The target is a barstar (barnase inhibitor) domain-containing protein from Pseudomonadota.

Target sequence: MSLFKTVPPNVVQSIRAFRVTDLQAEAGRLGQHFLYAYCAEATTKQQVLANIAHAFHFPKHFGKNFDALADCLTDLAHKSGPQPGFIVVIEQLPNTPKFDKEARETLLDVFRDSADFWADKKVAFRVFYSFQ

Starting binder: GYEPYTKTPEGIREYLRMARRELEELLRRDDKEGTRRFYRELQQMSSAAMGYFMARGASRKFINSILSAVHPVYEFYRSN

Predicted complex (target, then binder):
């Protein structure tokens, strides 16, 4: 029985009452990749993107912008063949002048576009987020 | 497997040293399917280590240090 009875396989949603450790355990049970970024100390877009890049093992040349993020999120397989799926968790995203509503919505839209990309490949890509 | 190694920082370091050597051998032999399995197994090890320490109340800083330790092996995989 899946923890995700009410969570479609390619959705971007608030973490709500899910615990990060339960999501990690579910990734293990499903054999899916678990990607976790903790952003509590970030206050700017570049810091948020740097935290994501570190947590998701993006290449060293990663530009800290939303277009670069979109490219990297669709290249997570790195030619390793079929993927079992992804559970992505981004905790404690900031709400600051340097990471404002427009930046927050753009970030989520990039993840939604990436979820659509993986859906076309029949690969689950679930994203759970929380804001400070 | 990696399960015996993921319960201490020392074990994780030892696993990663062994994993780097295994990847080098897979690449030397041009074992493409073995290399693909290696990448997926590295992700699973990282997740298992995070899960073990999260369940025991490890700080987010410590969890990030695990990610940092794994990162060089990902870079080596990507470069080859």
């Amino acid at each position: 029985m899946s923890l995700f009875k009410t969570v479609p396989p390619n959705v971007v949603q608030s973490i709500r009452a899910f615990r990060v450790t339960d999501l990690q355990a579910e990734a293990g049970r499903l054999g899916q990749h678990f990607l976790y970024a903790y952003c509590a100390e970030a206050t700017t877009k570049q810091q948020v993107l740097a935290n994501i890049a570190h947590a998701f093992h993006f290449p060293k040349h990663f530009g800290k912008n939303f277009d670069a993020l979109a490219d990297c999120l669709t290249d997570l397989a790195h030619k390793s063949g079929p993927q079992p799926g992804f559970i992505v968790v981004i905790e404690q995203l900031p709400n600051t002048p340097k990471f404002d509503k427009e930046a927050r919505e753009t970030l989520l839209d990039v993840f939604r576009d990436s979820a659509d990309f993986w859906a076309d490949k029949k690969v689950a890509f679930r994203v759970f987020y929380s804001f400070q | 497997g990696y399960e015996p190694y993921t319960k201490t920082p020392e074990g994780i370091r030892e696993y990663l040293r062994m994993a780097r050597r295994e990847l080098e051998e897979l690449l030397r032999r041009d074992d493409k399917e073995g290399t693909r399995r290696f990448y997926r197994e590295l992700q699973q090890m990282s997740s298992a280590a995070m899960g073990y320490f999260m369940a025991r109340g490890a700080s987010r800083k410590f969890i990030n240090s695990i990610l940092s330790a794994v990162h060089p092996v990902y870079e080596f995989y990507r470069s080859n």

All structures and effects on binding described here are computed predictions, not measurements.

We begin with p.Glu75Arg on the binder's third helix, where the glutamate rests against target Lys60. The variant ranks far below the starting design, which remains the incumbent. No reliable binding pose emerges, but repulsion between the new arginine and that lysine is a plausible cause.

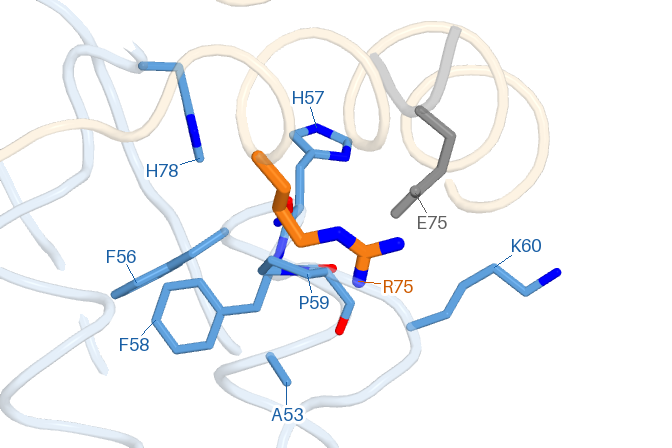
The p.Glu75Arg variant laid onto the incumbent's pose near target Pro59 and Lys60, with the old side chain gray, the new one orange and target residues blue. The close-ups each come from a single predicted structure, whose polar contacts are dashed; the discussion ignores those that don't recur across predictions.

On the same helix, p.Leu67Gln replaces a leucine lying against target Ala55 and His57. Predicted affinity increases sharply, and this variant becomes the incumbent. Gln67 keeps the Ala55 contact and hydrogen-bonds to the backbone of target Tyr36. Its amide probably satisfies a main-chain polar group that leucine has no means of pairing with.

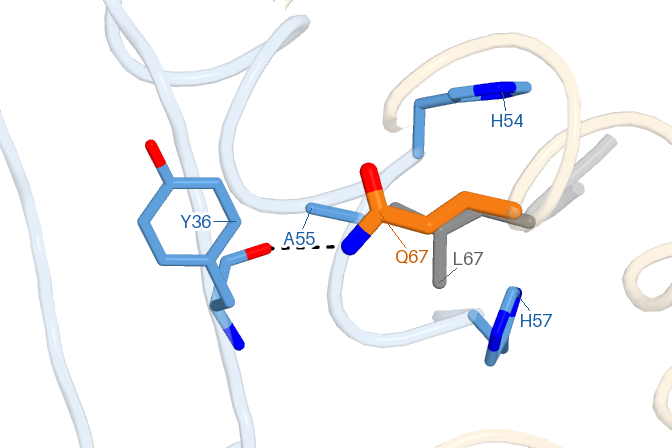
The p.Leu67Gln swap among target Tyr36, Ala55 and His57.

Binder Arg78, near the end of helix 3, touches target His57 and His78, hydrogen-bonding to the former's backbone and to the latter. With p.Arg78Tyr the rank hardly moves, so the incumbent stays. Tyr78 retains the backbone bond and trades target His78 for Pro59, apparently an even exchange.

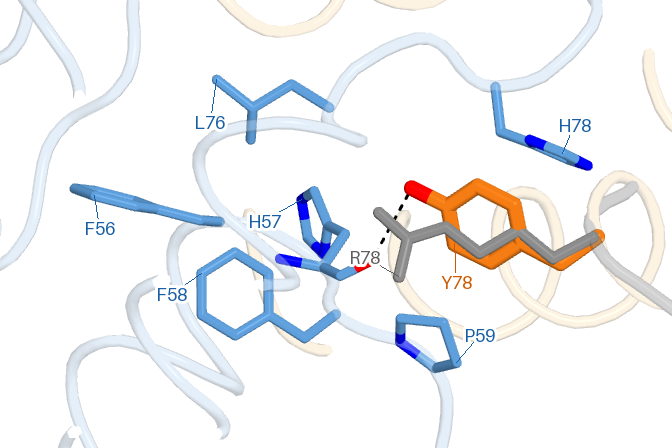
The p.Arg78Tyr swap beside target His57, Pro59 and His78.

Next, p.His71Thr shortens a helix 3 residue that both leans on target His57 and hydrogen-bonds to it. Predicted affinity is essentially unchanged, and the swap is not kept. Threonine gives up the packing but preserves the bond, suggesting that the ring is dispensable here.

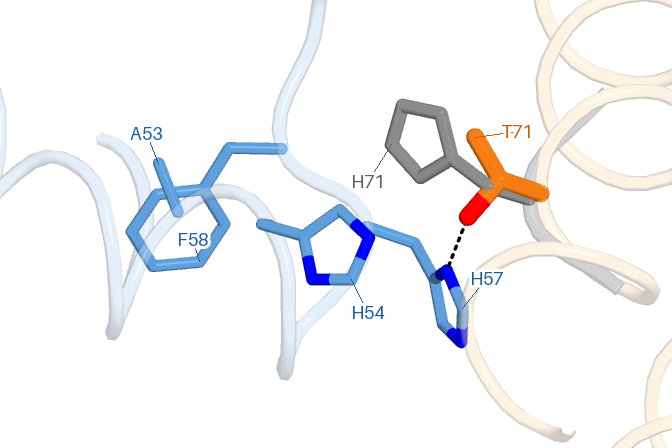
The p.His71Thr swap near target His54 and His57.

Over on helix 2, p.Gln43Ile alters a residue that sits against target His33. This variant ranks much lower and cannot be placed on the target with confidence. A branched, nonpolar side chain may suit the site less than a flexible amide, though there are no dependable contacts to check that against.

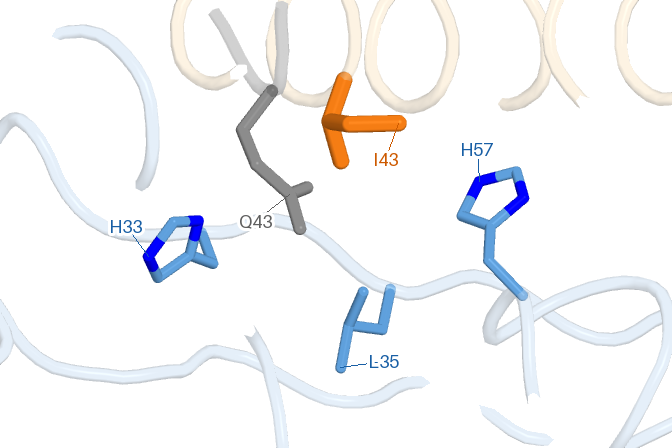
The p.Gln43Ile swap with target His33, Leu35 and His57.

The pair p.Met54Phe + p.Arg78Tyr changes a helix 2 methionine touching target Val20 and Tyr36, along with the arginine at target His57 and His78. It ranks level with the incumbent, which is retained. Phe54 adds contacts with target Thr21 and Phe34, while Tyr78 bonds to both histidines. Since the tyrosine was neutral alone, position 54 seems to accept an aromatic ring without profiting from it.

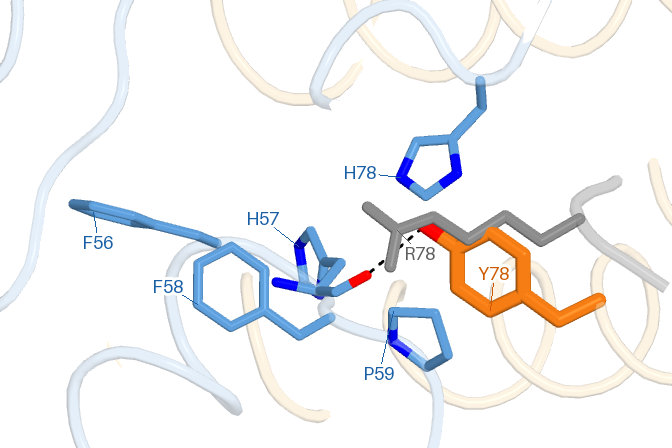
The p.Arg78Tyr half of the pair, near target His57, Pro59 and His78.

In helix 3, p.Arg60Val removes an arginine that lies against target Tyr36 and Tyr38, hydrogen-bonds to Tyr36 and forms a salt bridge with target Glu91. Predicted affinity decreases steeply, and the pose becomes uncertain. Valine presumably has neither the reach nor the charge to replace those interactions.

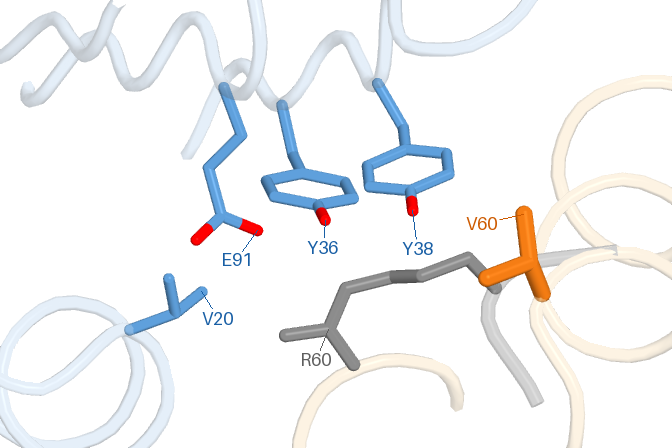
The p.Arg60Val variant laid onto the incumbent's pose, beside target Tyr36, Tyr38 and Glu91.

Both swaps in p.Thr35Ile + p.Tyr39Phe fall in helix 2. Thr35 has no persistent partner on the target, whereas Tyr39 touches target His78 and Ser80 and hydrogen-bonds to His78 and the Leu76 backbone. The variant ranks higher and takes over as incumbent. Ile35 likewise makes no lasting contact, and Phe39 only grazes target Lys79, but binder Gln43 gains a bond to the backbone of target Phe34. The interface may be settling differently, although neither swap can be credited alone.

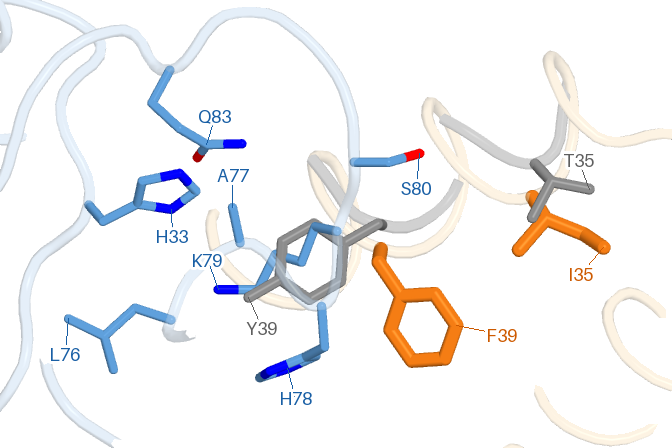
The p.Thr35Ile + p.Tyr39Phe swaps with target Leu76, His78, Lys79 and Ser80.

Binder Glu75 now only brushes target Phe58, Pro59 and Lys60, and p.Glu75Tyr puts a ring in its place. The result ranks far lower. Tyr75 does lie against target Lys60, but packing seems a poor substitute for negative charge, which can attract a lysine without close contact. That reading also fits the earlier arginine swap.

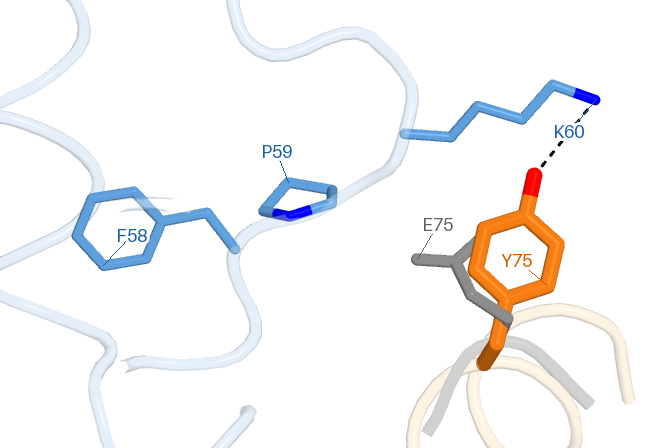
The p.Glu75Tyr swap facing target Phe58, Pro59 and Lys60.

With p.Gln43His + p.Glu75Leu, the same glutamate changes together with the glutamine that meets target His33 and the Phe34 backbone. Predicted affinity decreases. His43 reproduces both of the glutamine's interactions, and Leu75 touches target Lys60. Loss of the acid is the likelier cause, but the two effects are not separated.

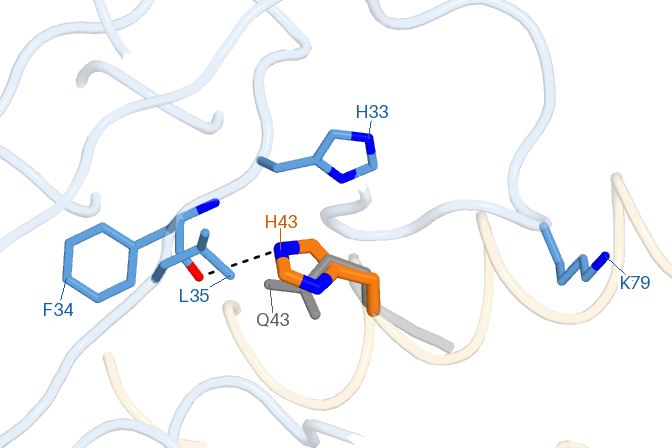
The p.Gln43His half of the pair, beside target His33 and Phe34.

The variant p.Met50Phe + p.His71Gln replaces a helix 2 methionine nestled against target Phe34 and Tyr36, and the histidine contacting target His54 and His57. It ranks much lower than the incumbent. Gln71 still bonds to target His57, but binder Phe50 and Met54 both lack contact with target Tyr36. Given that position 71 tolerated threonine, suspicion falls on the rigid ring at 50, without proof.

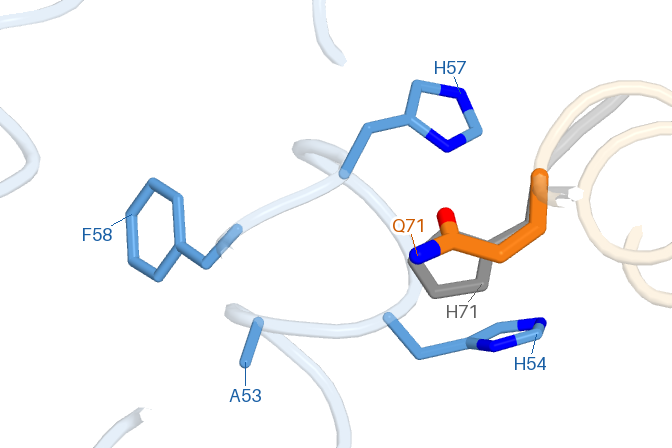
The p.His71Gln half of the pair, near target His54 and His57.

Binder Ser68, in helix 3, hydrogen-bonds to target His54. Enlarging it through p.Ser68Asn decreases predicted affinity. Asn68 makes the same bond, while binder Tyr74 loses touch with target His78. The smaller serine may simply fit better, as the contacts offer no clear explanation.

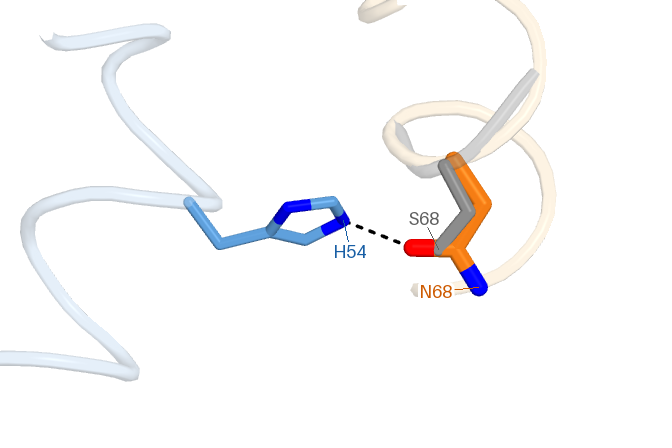
The p.Ser68Asn swap next to target His54.

Two charges are reversed in p.Arg36Glu + p.Arg60Glu. Arg36, on helix 2, bonds to target Ser80, and Arg60 engages target Tyr36, Tyr38 and Glu91. A large decrease in predicted affinity follows. Glu36 merely skims the target loop from Lys79 to Gln83, and Glu60 retains only target Tyr38. Placing an acid near target Glu91 is probably costly, in keeping with the valine result, though position 36 may contribute.

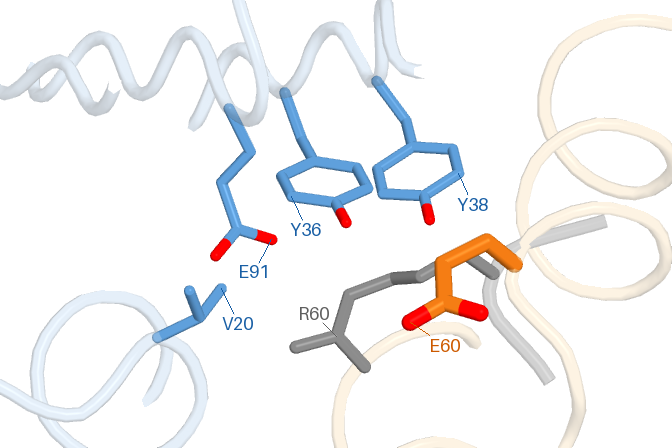
The p.Arg60Glu half of the pair, with target Tyr36, Tyr38 and Glu91.

The helix 2 swap p.Ser47Asn changes a serine that touches target Phe34 and holds target Gln24 through both backbone and side-chain hydrogen bonds. This variant ranks far lower. Of those interactions, Asn47 keeps only the backbone bond, and binder Gln43 loses its bond to target Phe34. There may be too little room for the larger amide.

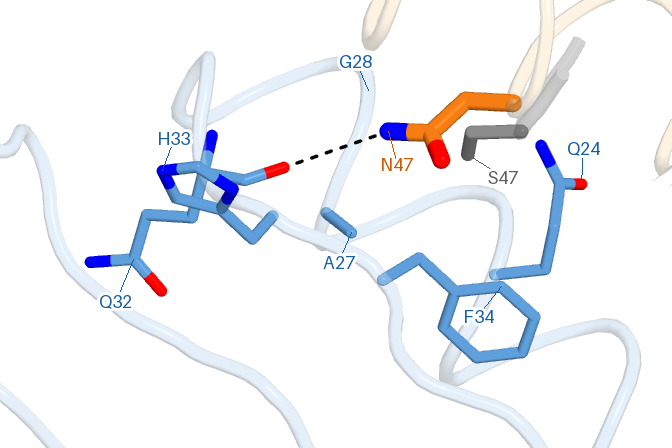
The p.Ser47Asn swap among target Gln24, Ala27 and Phe34.

One turn along, p.Met50Leu exchanges the methionine on target Phe34 and Tyr36 for a branched hydrophobe. Predicted affinity decreases. Leu50 reaches only Phe34, which suggests that methionine's length and flexibility help it span both rings.

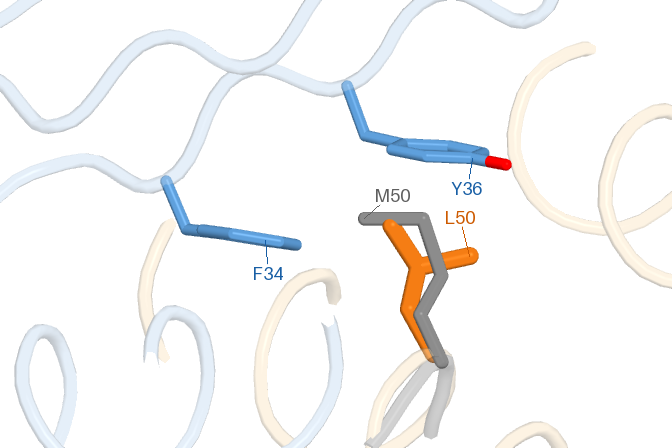
The p.Met50Leu swap beside target Phe34 and Tyr36.

With p.His71Ser we return to the binder histidine that contacts target His54 and His57. The rank is about the same, and the incumbent stands. Like threonine, serine preserves the hydrogen bond to target His57, so a small hydroxyl appears sufficient.

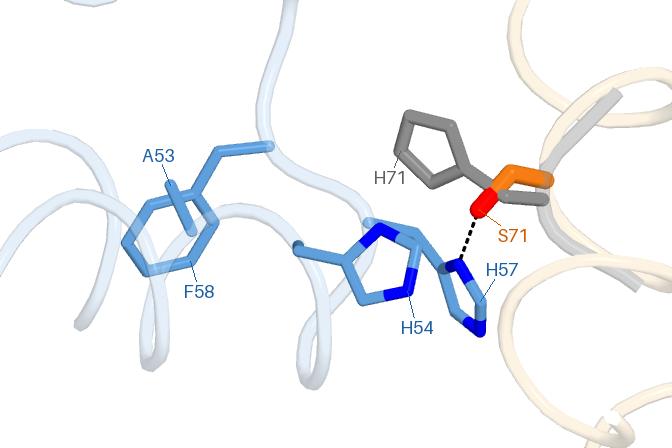
The p.His71Ser swap with target His54, His57 and Phe58.

Combining p.Ser47Asn + p.Met50Phe alters both the serine at target Gln24 and the methionine at target Phe34 and Tyr36. The pair ranks far below the incumbent. Yet Asn47 makes both bonds to target Gln24, and Phe50 touches target Val20, Gln24, Phe34 and Tyr36. Binder Gln43, Met54 and His71 each lose an interaction, so the added bulk may unsettle the wider interface. Asn47 was very costly alone, leaving the phenylalanine's share unclear.

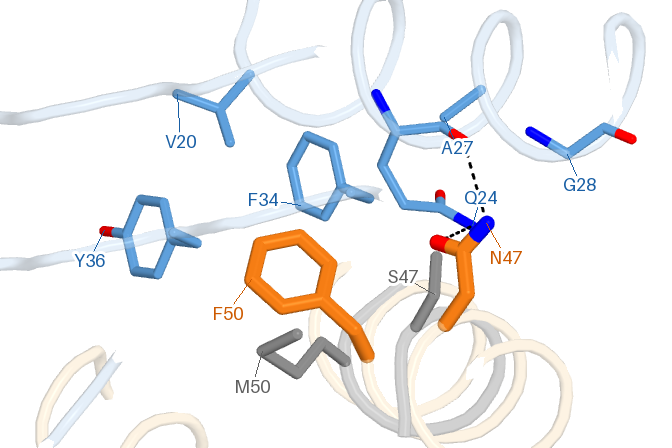
The p.Ser47Asn + p.Met50Phe swaps among target Val20, Gln24, Phe34 and Tyr36.

At the end of helix 3, p.Arg78Asp reverses the charge of a residue that now bonds to the target His57 backbone and touches target Pro59. Predicted affinity increases, making this the incumbent. Asp78 exchanges those contacts for a salt bridge with target Lys79, and binder Phe39 and Arg40 both engage target Ser80. Complementing the lysine's charge is the likely benefit.

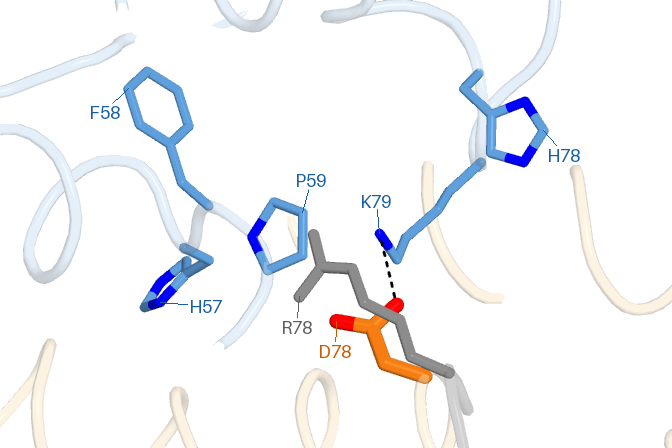
The p.Arg78Asp swap near target His57, Pro59 and Lys79.

The swap p.Asp78Lys puts a positive charge in place of the aspartate paired with target Lys79. It ranks much lower. Lys78 recovers the bond to the target His57 backbone, but the salt bridge disappears and binder Phe39 loses its packing against target Lys79 and Ser80. This supports the idea that the site prefers an acid.

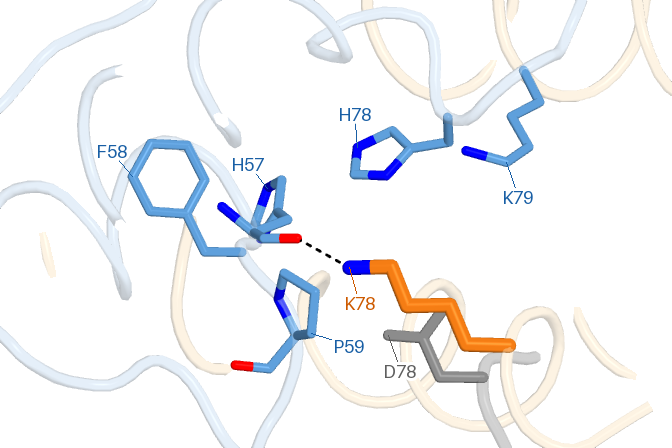
The p.Asp78Lys swap beside target His57, His78 and Lys79.

The best design overall carries p.Thr35Ile + p.Tyr39Phe + p.Leu67Gln + p.Arg78Asp. It ranks far higher than the start, and its interface is predicted with confidence.

Final binder: GYEPYTKTPEGIREYLRMARRELEELLRRDDKEGIRRFFRELQQMSSAAMGYFMARGASRKFINSIQSAVHPVYEFYDSN

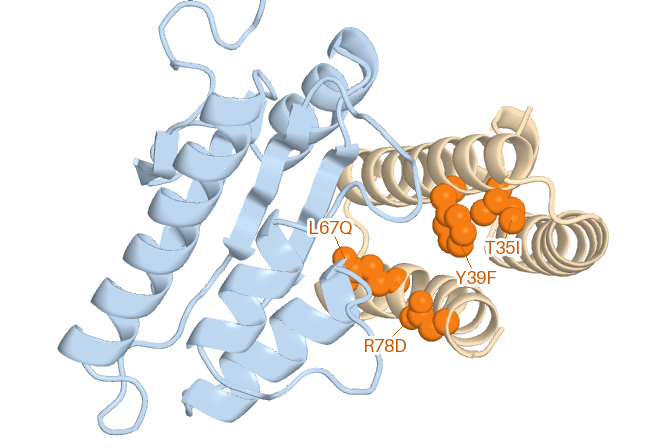
The final complex, with the target pale blue, the binder pale orange and side chains that differ from the start as orange spheres.

Against this target, the predictions favor well-placed polar and charged groups along binder helix 3: a glutamine at 67 to reach the target Tyr36 backbone, an arginine at 60 for target Tyr36, Tyr38 and Glu91, and acids at 75 and 78 near target Lys60 and Lys79. Serine is preferred to asparagine at 68, while histidine, threonine or serine at 71 can each bond to target His57.

On helix 2, they favor a small serine at 47 for target Gln24, a flexible methionine at 50 across target Phe34 and Tyr36, and glutamine over isoleucine at 43. Position 54 accepts methionine or phenylalanine, and binder Ile35 and Phe39 are supported only as a pair. The changes to avoid, as modelled, are removing the charge at 60 or 75, putting a basic residue at 78, and enlarging the interface serines, even when the replacement keeps a hydrogen bond.